# Substitutions in a nanobody against a bacterial NTF2 enzyme family protein

The target is a bacterial NTF2 enzyme family protein.

Target sequence: MSIPQDPVEAQLQAYNARDVDAFMACYTDDCVVEDGDGTRMMAGSEQMRERYAALFAGSPHLHCTLVTRIRVGEHVMDEERISGRLGTPEGETRHAVAVYKLRGDKICHVRFYRDQQKWR

Starting nanobody sequence: EVQLVESGGGLVQPGRSLTLSCAASGFAVSGYAMGWYRQAPGKQRELVAAILGDSITEADSVKGRFTISRDNAKNSIYLQMNSLRPEDTALYYCARLRGDTHFISVDVWGQGTQVTVSS

A model of the two together, with the target as the first chain:
């Protein structure tokens, strides 16, 4: 009997290790990522890999601290504080909630609720 | 119209250097995160260097060999590539980056300039 894997915890560990292969292994090939208003930010593992790999390469001190995790059925909601990201001033964090939908042992949909400061 | 135009690619022998240039129009490079990506045959595009304000980062695969810089007066960014290796062979793209809490994406791509490193 195999032990069920928690892909949300596994992808958090991979994120903090900046390990794109381990990170992408937690997601379905058809995963969709949306902003809080439902706008599609990316779809599919190829686009996801490119964008997360860029974050990891550009953010050598990247760290996501899990604040709260709530699980309701096939959804997991992580409250996060993220530091060390390219474009975030030293000593500051960004605050977000990520809502993951599971399909089997992988994540198939993500919606992010976050502070809206973006680079320009 | 927002545009990025790369130049400076070519064929070089291992161990040599190249400087890539990227001229921007339609926006000021000083106001955005900018980067260089590369795509080797059969591989996905990858970020190799980024600059935002005074912050510079380099991917581990090129750290110590490649340096990104910006010239605001010329509205351009550059990639100085030293100690070139055959595995650096790729199409190199200039990019205007968009940062998000959880990922980096590109909102403007250049057309790319080919760098080929071989004997």

All structures and outcomes here are computed predictions, not measurements.

## Round 1: S105W

The predicted binding call for S105W is a large loss. In the starting design, our first incumbent, Ser105 of CDR3 rests against target Arg51. With tryptophan, the model cannot place the binder reliably, which suggests there is too little room for an indole.

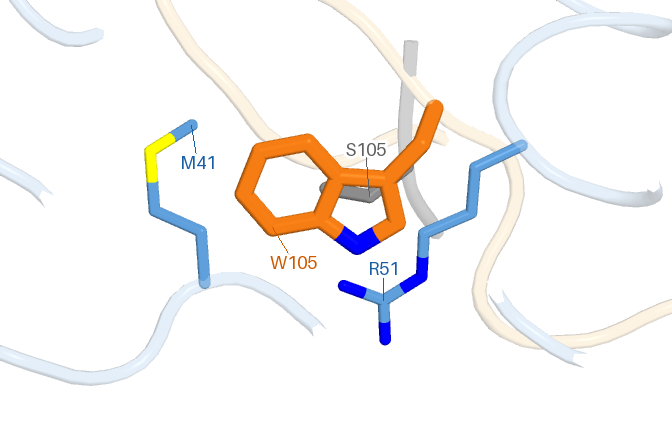
S105W beside target Met41 and Arg51, with the old side chain gray, the new one orange and the target residues blue. Here and below, any dashes link polar atoms that lie close in one sampled model; the text follows the consensus of the predictions, so the two can differ.

## Round 2: T101Y

Adding T101Y to the binder should make binding much weaker. Thr101 in CDR3 lies against target Ile82, whereas the tyrosine variant has no dependable docking arrangement. A long aromatic side chain probably overfills a space that accommodates threonine.

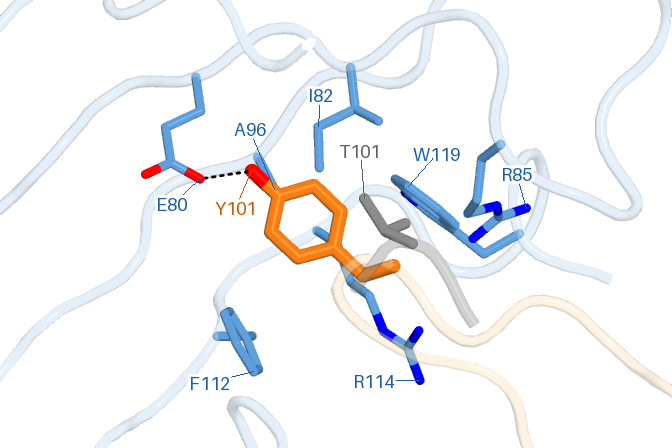
T101Y among target residues including Ile82, Ala96 and Arg114.

## Round 3: F103Y

With F103Y, the modelled complex seems about as tightly bound. Phe103 in CDR3 nestles among target Met41, Met42, Arg51 and Tyr52. Tyrosine keeps the first three contacts, while the backbone hydrogen bond from binder Ile104 to target Arg51 drops out. The hydroxyl brings no evident benefit, and phenylalanine stays.

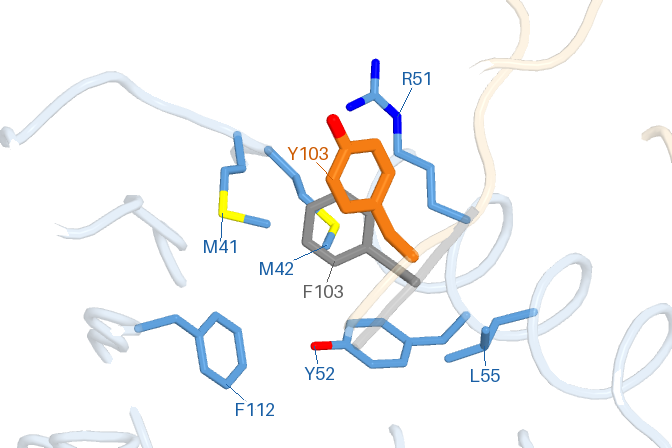
F103Y with target Met41, Met42, Arg51 and Tyr52.

## Round 4: D100H

For the D100H variant, the predicted strength of binding grows. This CDR3 position trades a salt bridge to target Arg114 for packing against target Met41, keeping its backbone hydrogen bond to target Arg85.

Its neighbours adjust too. Binder Thr101 reaches target Arg94 and Ala96, and binder His102 gains a backbone hydrogen bond to target Tyr15, although the loop loses hydrogen bonds to target Glu80 and Arg51. The new packing may outweigh those polar losses. D100H joins the incumbent.

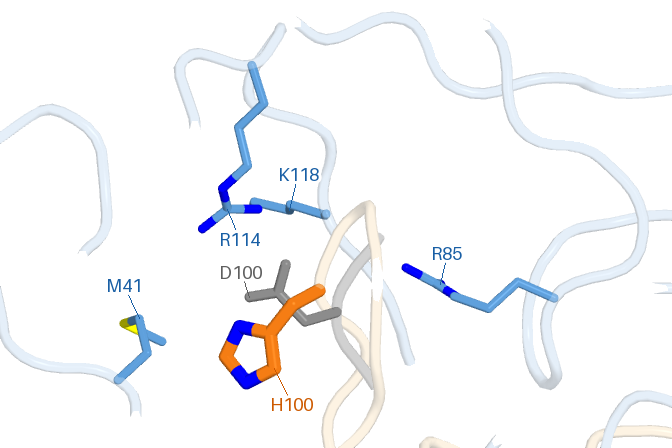
D100H with target Met41, Arg85 and Arg114.

## Round 5: G31D+G99D

Think of G31D+G99D as a severe downgrade to predicted binding. Gly31 in CDR1 only grazes target Arg120, and Gly99 in CDR3 brushes target Arg85 and Trp119. Despite those nearby arginines, the two aspartates leave the model without a convincing complex. This round alone cannot divide the blame.

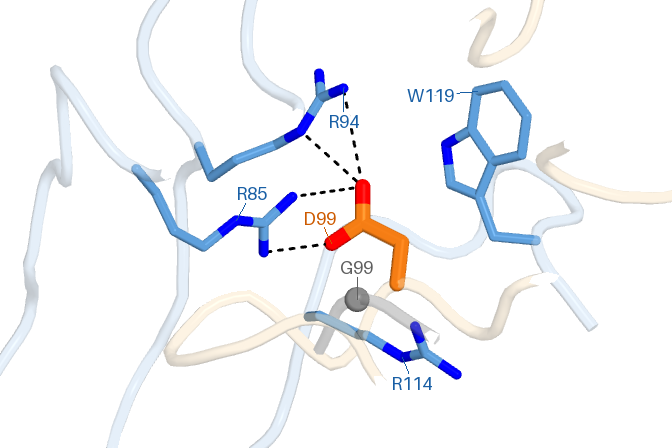
G99D with target Arg85, Arg94, Arg114 and Trp119.

## Round 6: G31D

By the model's reckoning, the G31D variant is a weaker binder than the incumbent. Aspartate engages target Arg120 no more than glycine does, and binder His102 loses its contact with target Phe23. The penalty is smaller than the pair's, so G99D probably adds harm of its own.

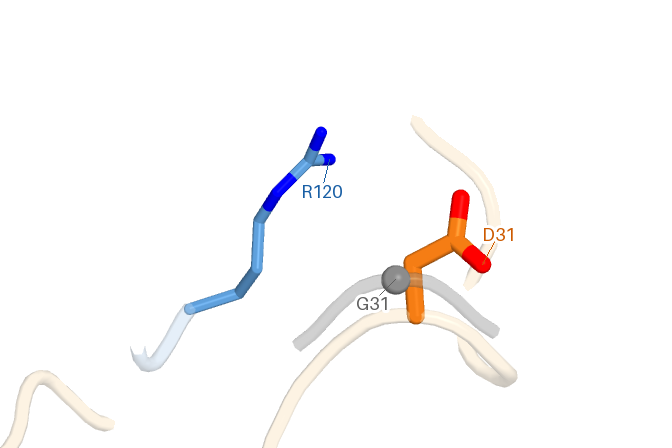
G31D near target Arg120.

## Round 7: H100R+H102S

The computed verdict on H100R+H102S is a heavy loss of binding. In the incumbent, His100 contacts target Met41 and Arg85, while His102 sits among target Tyr15, Phe23, Tyr52, Ile82 and Phe112, hydrogen bonding to both tyrosines. The variant cannot be docked with confidence. Serine may underfill that pocket, and arginine may be unwelcome near target Arg85, but neither effect is isolated.

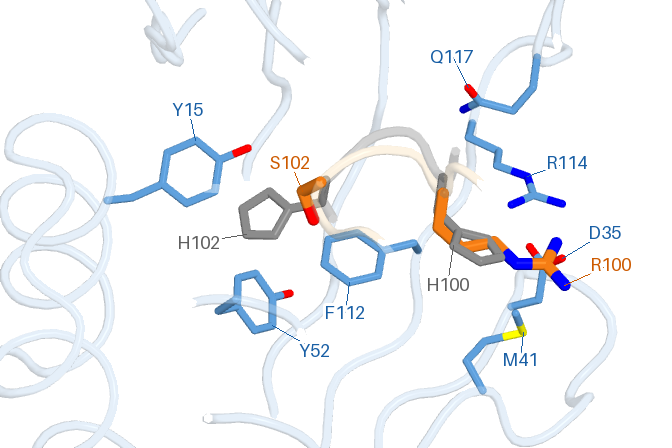
H100R+H102S with target Tyr15, Met41, Tyr52, Phe112 and Arg114.

## Round 8: L97F

Introducing L97F is expected to weaken binding greatly. Leu97 in CDR3 leans on target Trp119, whereas phenylalanine meets target Leu86 instead. Binder Ala33 also loses that tryptophan, and binder Ile104 loses target Ala54. The larger ring appears to unsettle the surrounding fit, despite a new contact between binder Phe103 and target Val33.

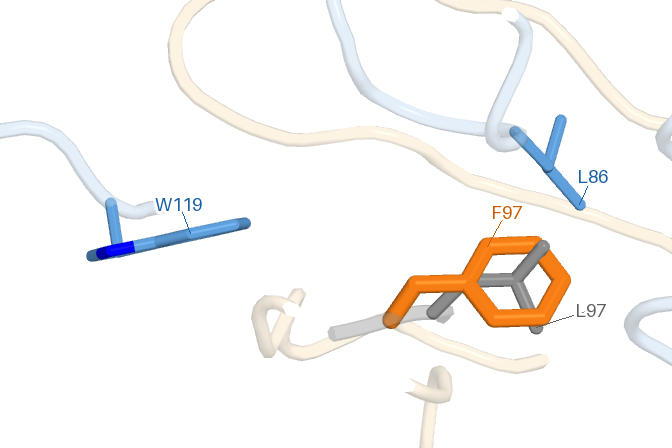
L97F with target Leu86 and Trp119.

## Round 9: A33V+H102S

With A33V+H102S, the predicted complex seems far more loosely bound. Ala33 in CDR1 touches target Trp119 and shares a backbone hydrogen bond with target Arg120; valine exchanges both for target Leu86. Binder Ser102 preserves the hydrogen bonds to target Tyr15 and Tyr52 but no longer reaches target Phe23 or Ile82. Hydrogen bonds alone may be insufficient in this pocket, though the valine could also be responsible.

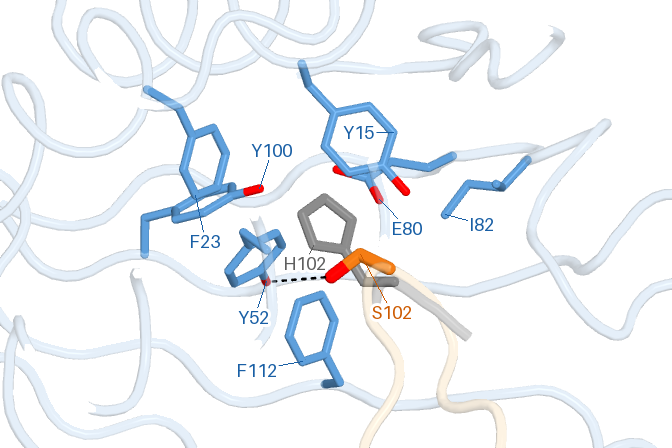
H102S amid target Tyr15, Phe23, Tyr52, Ile82 and Phe112.

## Round 10: T101I

For T101I, the computed strength of binding persists. Isoleucine keeps target Arg94 and Arg114 and swaps target Ala96 for Ile82. Binder His102 regains target Glu80 while letting go of target Tyr15. Given the tyrosine result, position 101 seems to accept compact, beta-branched residues with or without a hydroxyl. The incumbent keeps threonine.

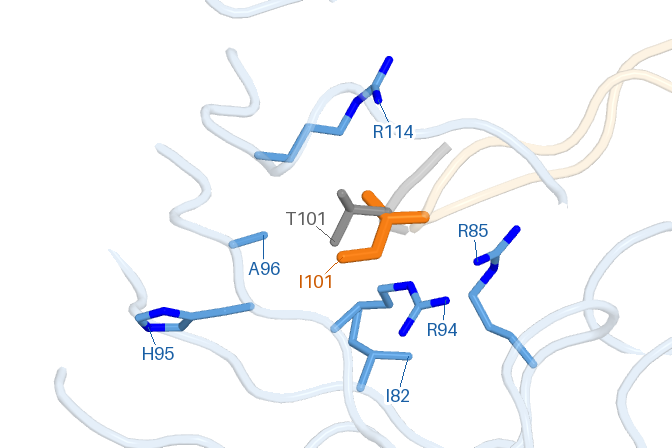
T101I with target Ile82, Arg94, Ala96 and Arg114.

## Round 11: Y32N

Think of Y32N as neutral for predicted binding. In the incumbent, Tyr32 of CDR1 only skims target Arg120, and asparagine finds no lasting partner. Binder Ala33 also slips off target Trp119 at no apparent cost. The ring seems dispensable here, but the substitution is not carried forward.

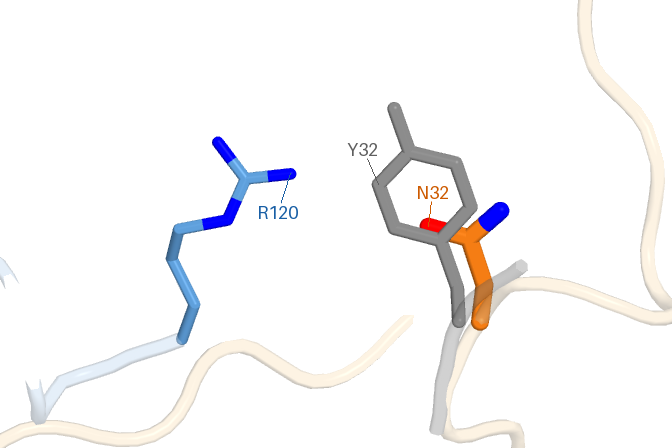
Y32N near target Arg120.

## Round 12: T57G+H100Y

The model rates T57G+H100Y a much weaker binder than the incumbent. Thr57 in CDR2 lies against target Gly58 and Pro60, and binder His100 against target Met41. With one side chain removed and the other enlarged, no trustworthy complex emerges, so there are no new contacts to tell us which substitution matters.

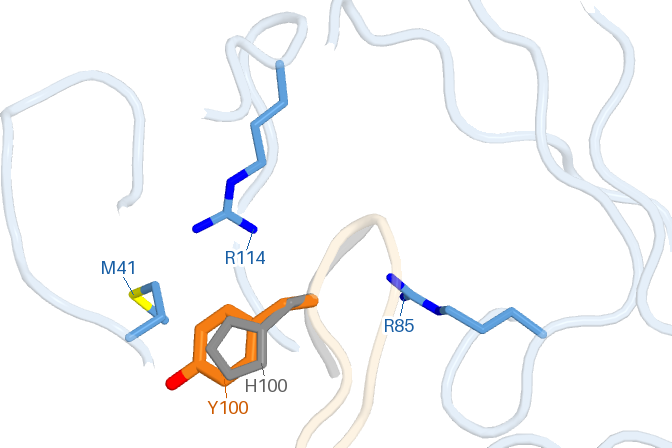
H100Y with target Met41, Arg85 and Arg114.

## Round 13: E58Y+G99V

The predicted binding call for E58Y+G99V is a gain. Position 58 in CDR2 hardly meets target Ala57 before or after, and binder position 99 shifts its glancing contacts from target Arg85 and Trp119 to Arg85 and Leu86. These direct contacts explain little.

Elsewhere, binder Leu52 gains target Leu86, and the hydrogen bonds from binder His102 and Ile104 to target Glu80 and Arg51 return, while some other packing disappears. The benefit may be indirect and cannot be assigned to either substitution. Both enter the incumbent alongside D100H.

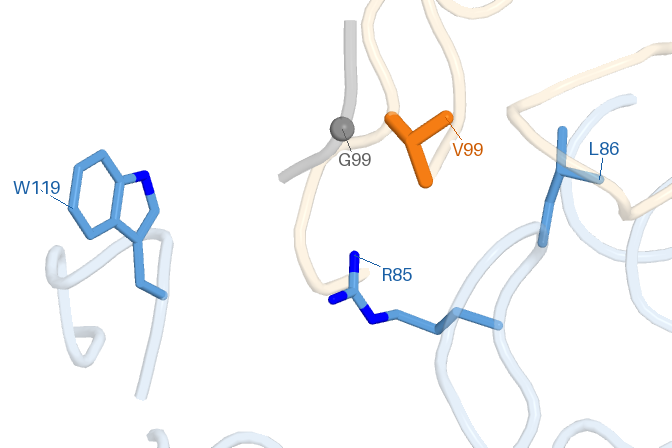
G99V with target Arg85, Leu86 and Trp119.

## Round 14: H100Y+I104L

Adding H100Y+I104L should make binding far weaker. Both CDR3 positions nevertheless keep their partners: target Met41 and Arg85 for Tyr100, and target Arg51, Ala54 and Leu55 for Leu104. Target Leu86 loses binder Leu52 but gains binder Val99. The contacts do not account for so large a drop. H100Y now features in two badly faring pairs, which is suggestive but inconclusive.

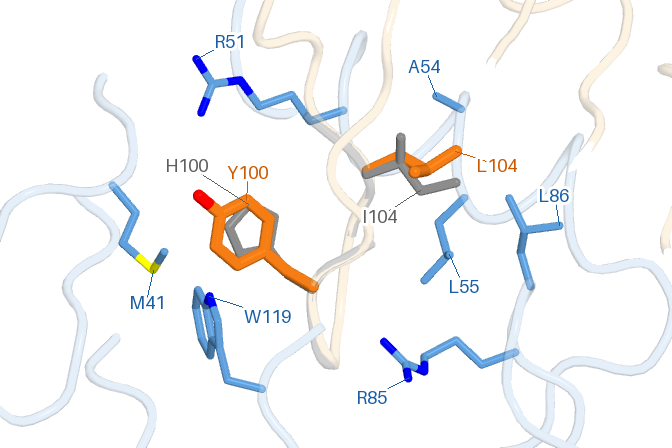
H100Y+I104L with target Met41, Arg51, Ala54, Leu55 and Arg85.

## Round 15: T57G

With T57G alone, the modelled complex seems more tightly bound. Glycine gives up threonine's packing against target Gly58, but its CDR2 neighbours engage. Binder Ser55 contacts target Leu86 and hydrogen bonds to the backbone of target Gly87, and binder Tyr58 pairs backbone to backbone with target Ala57.

Removing the side chain plausibly lets the loop settle closer, offsetting a lost salt bridge between binder Arg45 and target Glu50. T57G joins the incumbent. This points further toward H100Y as the problem in round 12, although the background has changed.

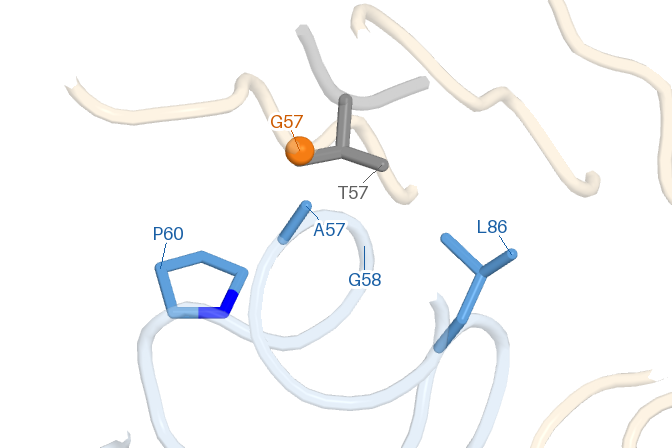
T57G with target Ala57, Gly58, Pro60 and Leu86.

## Round 16: H102L

For H102L, the predicted strength of binding shrinks sharply. Binder His102 hydrogen bonds to target Glu80 and fits against target Ile82 and Phe112. Leucine touches target Tyr52 and Phe112 but cannot supply that bond, and binder Phe103 loses target Tyr52. The pocket seems to prefer a flat ring with polar atoms, so histidine stays.

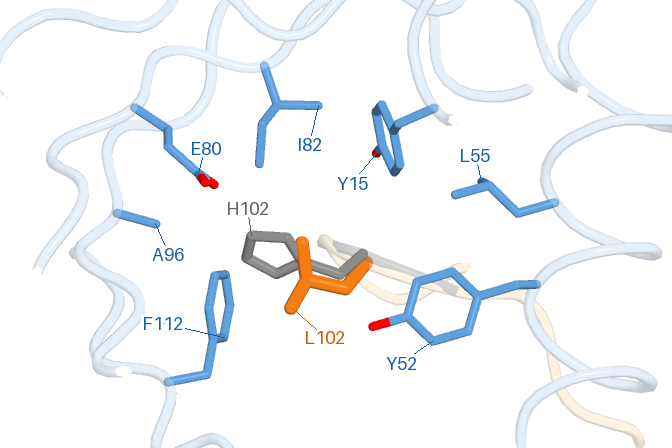
H102L amid target Tyr52, Glu80, Ile82 and Phe112.

## The final design and what the target wants

The best design is the round 15 variant, T57G+E58Y+G99V+D100H. It is predicted to bind far better than the start, with a confidently modelled interface.

Final nanobody sequence: EVQLVESGGGLVQPGRSLTLSCAASGFAVSGYAMGWYRQAPGKQRELVAAILGDSIGYADSVKGRFTISRDNAKNSIYLQMNSLRPEDTALYYCARLRVHTHFISVDVWGQGTQVTVSS

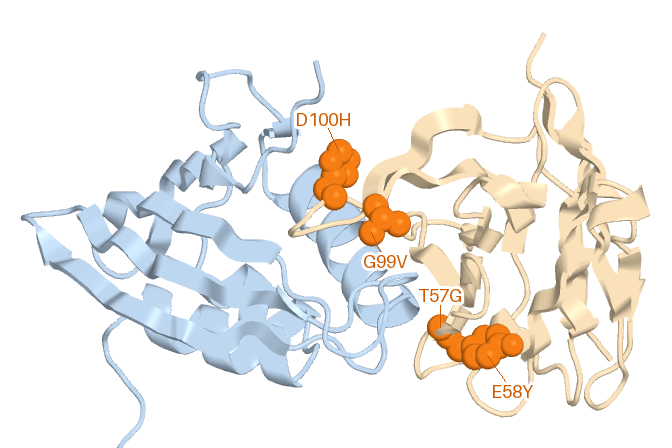
The final complex, with the target pale blue, the binder pale orange and the side chains that differ from the start as orange spheres.

The predictions favor an interface carried by CDR3. They prefer histidine to aspartate at 100, a compact branched residue at 101, and histidine at 102 to combine packing with a hydrogen bond to target Glu80. An aromatic ring at 103 covers target Met41 and Met42, Ile104 lies along the target helix at Ala54 and Leu55, and a small serine suits 105.

In CDR2 they favor glycine at 57, with hydrogen bonds from its neighbours to the target backbone. Binder Ala50, Leu52 and Ser55 join Val99 around target Leu86, though Val99 and Tyr58 are supported only as a pair.

They disfavor bulky aromatics at binder positions 97, 101 and 105, leucine at 102, and aspartate at 31 and probably 99. Tyrosine at 100 and serine at 102 are also suspect, on the evidence of paired substitutions alone.